Designing a minibinder for a Bacteroidota DUF3052 domain-containing protein

The binder covers an exposed strand of the target, a DUF3052 domain-containing protein from Bacteroidota, along with neighboring loops and helices rich in lysine and arginine. This surface offers backbone hydrogen bonds, small side chains to pack against and a positively charged rim.

Target sequence: MQETIKKFKFKDKGIVLNAPDSLEDKFVELGFETSLHKEDKSKNTLVFINNQKEYLDFLTNSLERIEDDSVLWFGYPKGTSKIKTDINRDTIRTTGEEFGITTVTAVSINETWSALRFRPIDKVGKR

Starting 84-residue helical binder: MSAREELLRILQDADKEEDYPLQYLVNQVARLIKKFGLTPEEFFELLREVAREYPFASEVLESIFEFLVEDYGIPESYYYELFQ

Every structure and binding outcome here is computed, and none comes from measurement. Each variant is made from the best design so far, called the parent. Target residues are labelled as such; all others belong to the binder.

Relative to the parent, is p.Glu62Arg/p.Glu70Asp/p.Tyr79Phe a tighter or a looser binder?

Result: Far looser, by prediction. In the parent, Glu62 and Tyr79 bond to target Lys7, and Glu70 pairs with target Arg89. The variant cannot be placed reliably; arginine may repel the lysine, while phenylalanine lacks tyrosine's hydrogen-bonding hydroxyl.

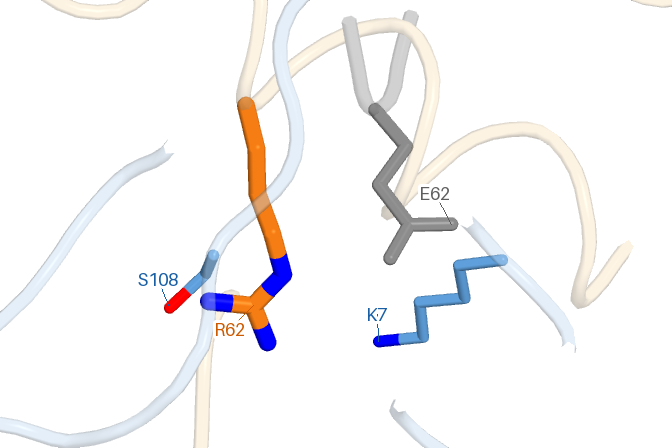
The p.Glu62Arg edit, old side chain gray and new orange, with target Lys7 and Ser108 in blue. Dashes in these pictures mark polar contacts in a single prediction; the discussion ignores those that don't recur across predictions.

Does p.Glu18Gln/p.Leu22Thr/p.Glu70Ile weaken binding?

Result: Yes, predicted binding falls sharply, leaving no dependable pose. Leu22 originally lies along target strand residues Thr103 to Thr105, while Glu18 only grazes target Arg119. Threonine may cover the strand poorly, and Ile70 cannot form a salt bridge.

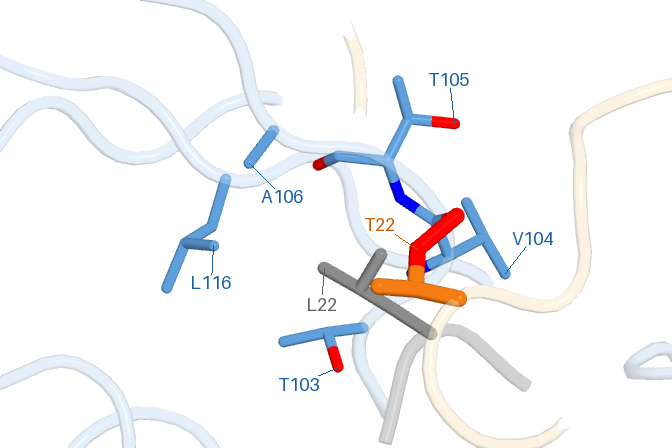
The p.Leu22Thr edit beside target Thr103, Val104 and Thr105.

Does p.Asp71Ala/p.Tyr79His cost us anything in binding?

Result: Yes, much predicted binding is lost, and the pose becomes uncertain. Alanine removes the charge that pairs with target Arg89, and the shorter His79 may miss target Lys7.

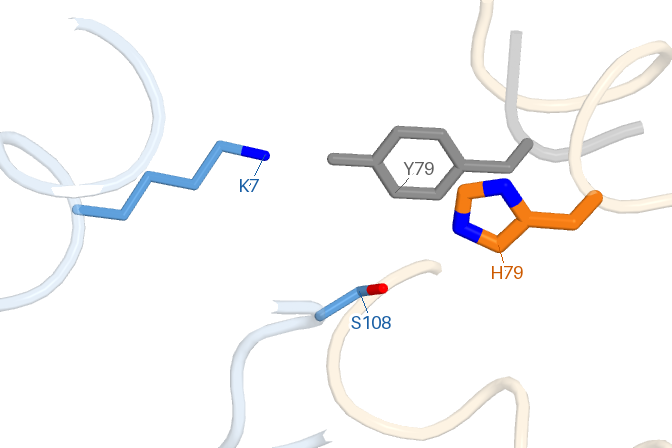
The p.Tyr79His edit with target Lys7 and Ser108.

Would one anticipate p.Ser58Glu/p.Glu62Asp/p.Glu76His to bind less well than the parent?

Result: No, far better binding is predicted, and this becomes the parent. In helix 4, Asp62 keeps the salt bridge to target Lys7 and adds packing against target Val107, while Ser63 gains backbone hydrogen bonding with target Ala106. Glu58 makes little contact, and His76 gives up bonds to target Lys78 and Thr80. The helix may sit better against the strand, though no single edit can be credited.

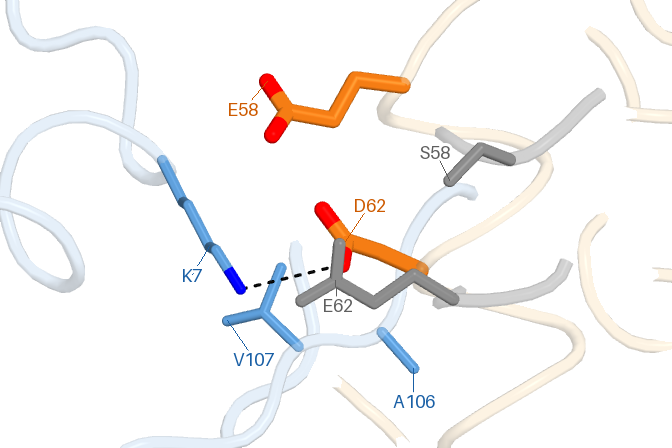
The p.Ser58Glu/p.Glu62Asp edits with target Lys7, Ala106 and Val107.

Is p.Glu59Ser/p.Glu66Tyr tighter or looser than this parent?

Result: It is predicted to be much looser, with no trustworthy placement. The parent's Glu59 and Glu66 pair with target Lys9 and Lys78, respectively. Both acids disappear, and tyrosine may crowd the strand.

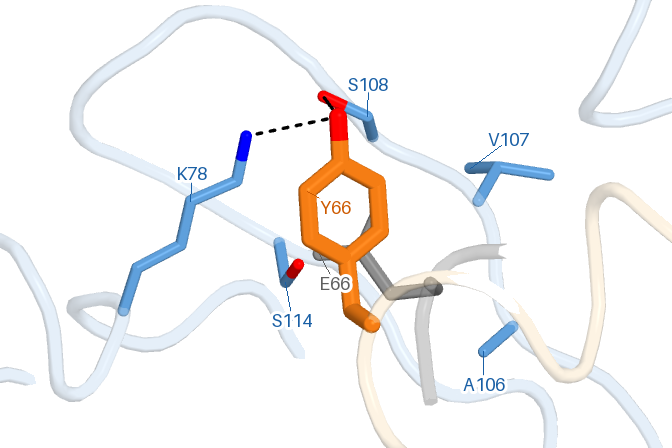
The p.Glu66Tyr edit near target Lys78, Ser108 and Ser114.

Does p.Tyr24Arg/p.Asp71Glu weaken binding?

Result: Yes, modelled binding drops steeply, and the pose is unresolved. Tyr24 rests against target Arg127, where another arginine could be repelled. Glu71 keeps its charge, but its extra length may disturb pairing with target Arg89.

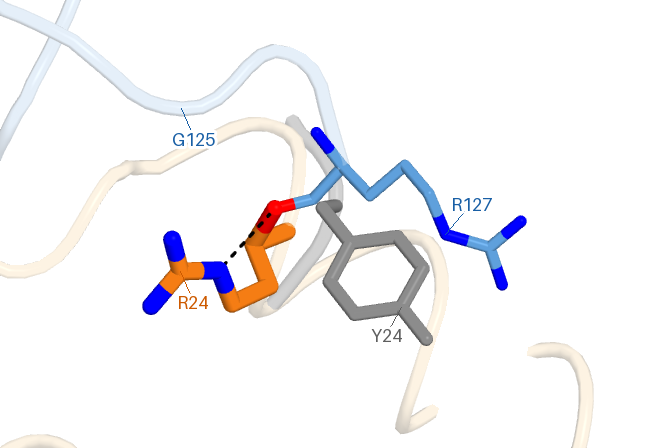
The p.Tyr24Arg edit with target Gly125 and Arg127.

Does p.Pro21Asn/p.Asp62Trp cost any binding?

Result: Yes, the predicted loss is large, with no reliable pose to inspect. Asparagine may loosen the loop where Pro21 meets target Val124, Gly125 and Arg127. Tryptophan puts uncharged bulk where aspartate pairs with target Lys7.

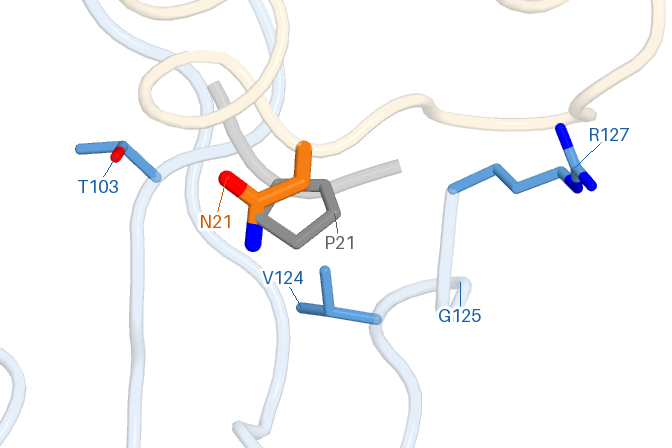
The p.Pro21Asn edit beside target Val124, Gly125 and Arg127.

Would one expect p.Glu17Gln/p.Asp19Leu/p.Tyr24Glu to bind less well?

Result: Yes, far weaker binding is expected. Gln17 trades a salt bridge with target Arg127 for contact with target Gly125, and Glu24 loses tyrosine's packing on that arginine. Leu19 reaches target Val104, Arg117 and Arg119 but drops its backbone bond to target Gly125. The new packing apparently cannot replace the hold on the target's tail.

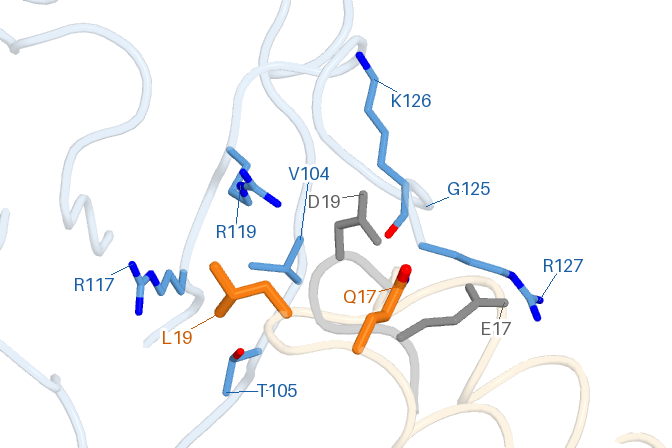
The p.Glu17Gln/p.Asp19Leu edits with target Val104, Arg119, Gly125 and Arg127.

Relative to the parent, is p.Val26Ile/p.Phe56Ile tighter or looser?

Result: Tighter, by prediction, and both edits carry forward. In helix 2, the slightly larger Ile26 reaches target Arg89, whereas valine has no lasting contact. Glu70 also gains contact with that arginine as Phe67 loses it. Position 56 stays off the interface, though it could contribute indirectly.

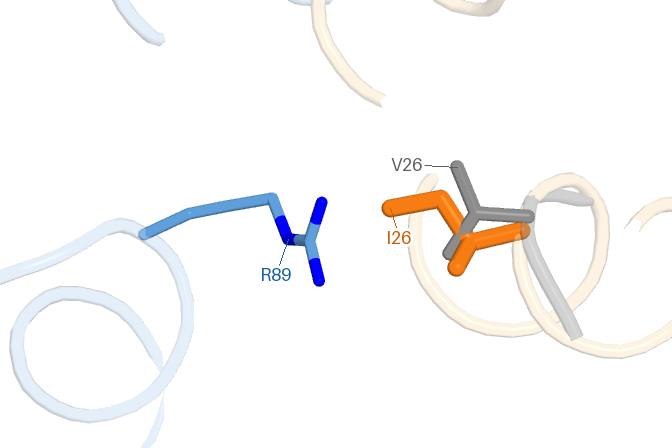
The p.Val26Ile edit with target Arg89.

Does p.Tyr72Leu/p.Tyr80Glu weaken binding?

Result: No, predicted binding looks unaffected, and the parent stays. Neither position contacts the target consistently before or after, which probably explains the tolerance.

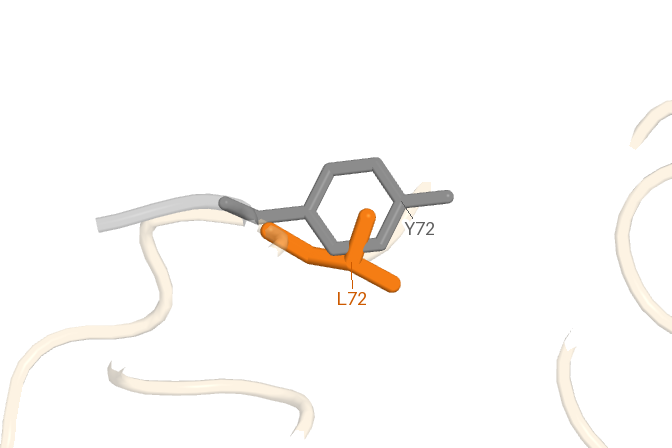
The p.Tyr72Leu edit, with no target residue near enough to show.

Does p.Asp62Met/p.Glu70Gln cost us anything?

Result: Yes, predicted binding declines. Met62 touches target Lys7 and Val107 without the salt bridge. Gln70 still bonds to target Tyr76 but leaves target Arg89 for target Lys78 and Ser114. Neutral side chains may suit this positive surface less well.

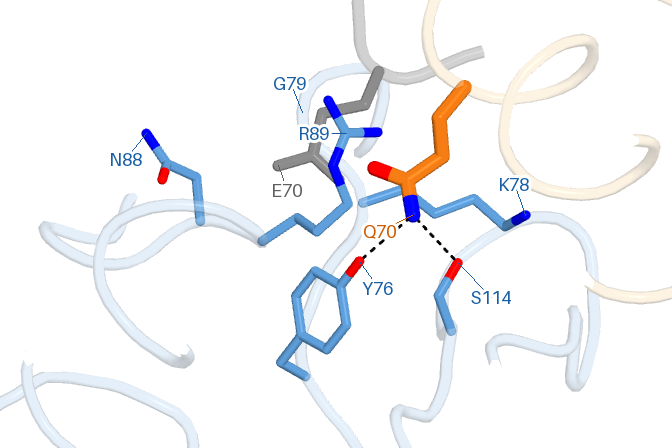
The p.Glu70Gln edit among target Tyr76, Lys78, Arg89 and Ser114.

Would one anticipate weaker binding from p.Pro21Asp/p.Glu59Ser?

Result: Yes, weaker binding is predicted. Asp21 gains a salt bridge to target Arg127, but Glu17 loses its own, so the exchange may bring little. Ser59 also forfeits the pairing with target Lys9.

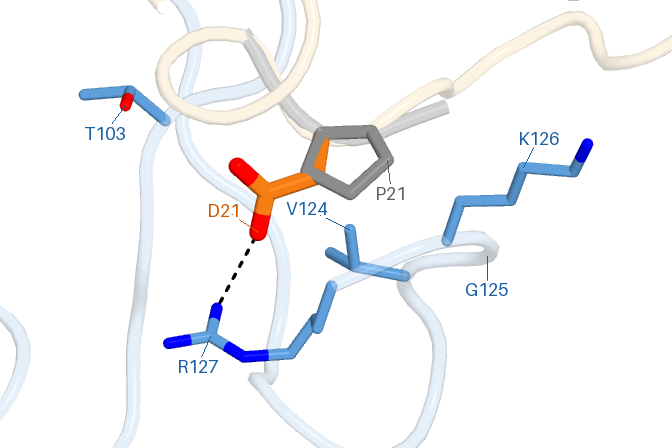
The p.Pro21Asp edit near target Val124 and Arg127.

Is p.Glu17Ile/p.Asp62Phe a tighter or a looser binder than the parent?

Result: Looser, as modelled. Ile17 still touches target Arg127, and Phe62 target Lys7 and Val107, but both salt bridges vanish. Nonpolar contact seems an inadequate substitute for charge pairing.

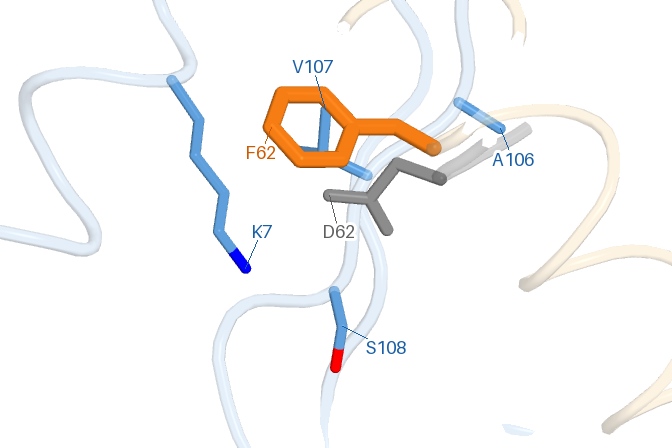
The p.Asp62Phe edit with target Lys7 and Val107.

Does p.Asp19Gly/p.Pro21Asp/p.Tyr79Glu weaken binding?

Result: No, computed binding is about the same, and the parent is retained. Gly19 keeps the backbone bond to target Gly125, which needs no side chain. Asp21 loses contact with target Arg127, while Glu79 turns a hydrogen bond with target Lys7 into a salt bridge. These effects may cancel.

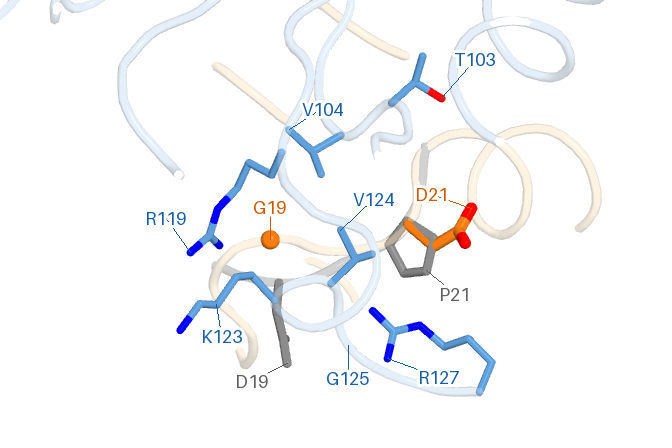
The p.Asp19Gly/p.Pro21Asp edits beside target Val124, Gly125 and Arg127.

Does p.Asp19Gly/p.Glu66Thr cost any binding?

Result: No, it gains predicted binding and becomes the parent. Thr66 gives up the salt bridge to target Lys78 but stays against target Ala106 to Ser108, bonding to that serine's backbone. Gly19 keeps its backbone bond, and Glu58 now pairs with target Lys7. Compact threonine may fit the strand better, although neither edit is tested alone.

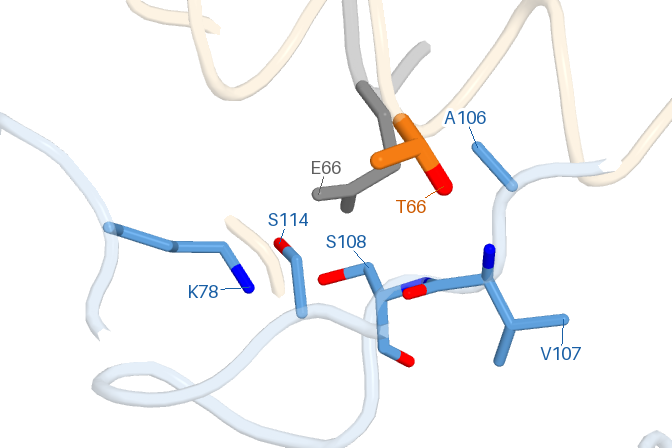
The p.Glu66Thr edit with target Lys78, Ala106, Val107 and Ser108.

Would one expect p.Pro21Leu/p.Val69Gly to bind less well than this parent?

Result: Yes, much weaker binding is expected. Leu21 picks up target Thr102 but loses target Gly125 and Arg127. Gly69 no longer reaches target Lys78, and Phe65 and Thr66 stop packing against target Ser108. Glycine's flexibility may unsettle helix 4.

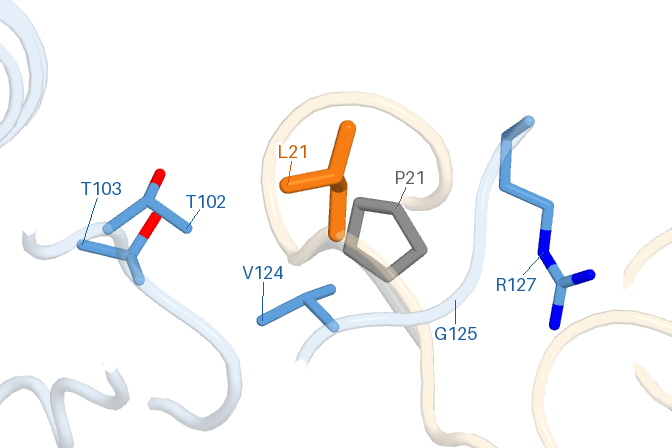
The p.Pro21Leu edit near target Thr102, Val124 and Arg127.

Relative to the parent, is p.Asp15Ser/p.Val69Leu/p.His76Glu tighter or looser?

Result: Neither; predicted affinity roughly matches the parent, which is kept. Position 15 remains off the interface, Leu69 only brushes target Lys78, and Glu76 keeps a hydrogen bond to target Ser108 without histidine's packing. Glu58 and Asp62 lose their salt bridges to target Lys7, so the contacts do not explain the tie.

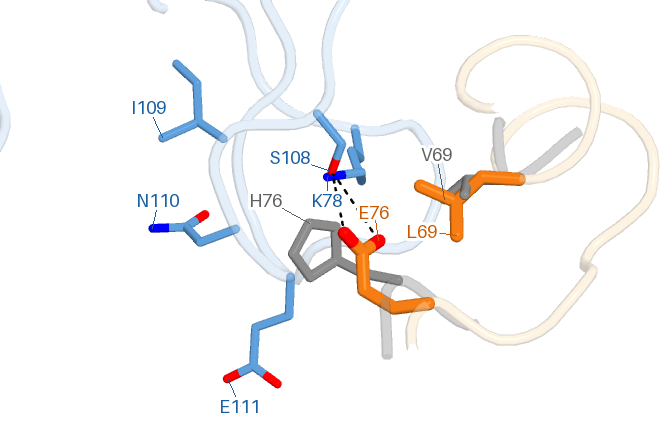
The p.Val69Leu/p.His76Glu edits with target Lys78, Ser108, Asn110 and Glu111.

The best design overall carries p.Asp19Gly/p.Val26Ile/p.Phe56Ile/p.Ser58Glu/p.Glu62Asp/p.Glu66Thr/p.Glu76His. It is predicted to bind far better than the start, with a confidently modelled interface.

Final sequence: MSAREELLRILQDADKEEGYPLQYLINQVARLIKKFGLTPEEFFELLREVAREYPIAEEVLDSIFTFLVEDYGIPHSYYYELFQ

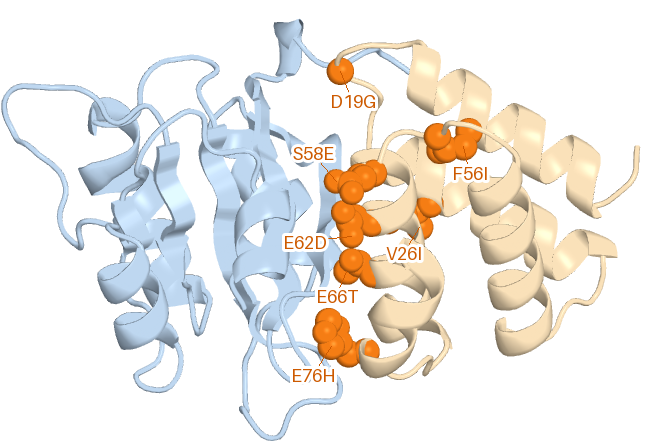
The final complex, target pale blue and binder pale orange, with side chains that differ from the start as orange spheres.

The predictions favor a binder that fits closely along the target strand from Thr103 to Ser108. Leu22 and Ser63 bond to its backbone, with leucine adding nonpolar cover, and compact Asp62 and Thr66 lie against it. Around the rim, they favor acids facing positive charges: Glu17 at target Arg127, Glu58 and Asp62 at target Lys7, and Glu70 and Asp71 at target Arg89, where Ile26 also packs. Pro21 and Tyr24 hold the target's tail, while glycine suffices at position 19.

Because edits always come in groups, the warnings are inferences. The predictions disfavor bulky or positive residues at binder position 62, removing the acids at 17, 59, 70 or 71, charged replacements for Tyr24, and glycine at 69. Acids are not needed everywhere, however: the best design gives them up at 19, 66 and 76 while keeping its backbone bonds and close packing on the strand.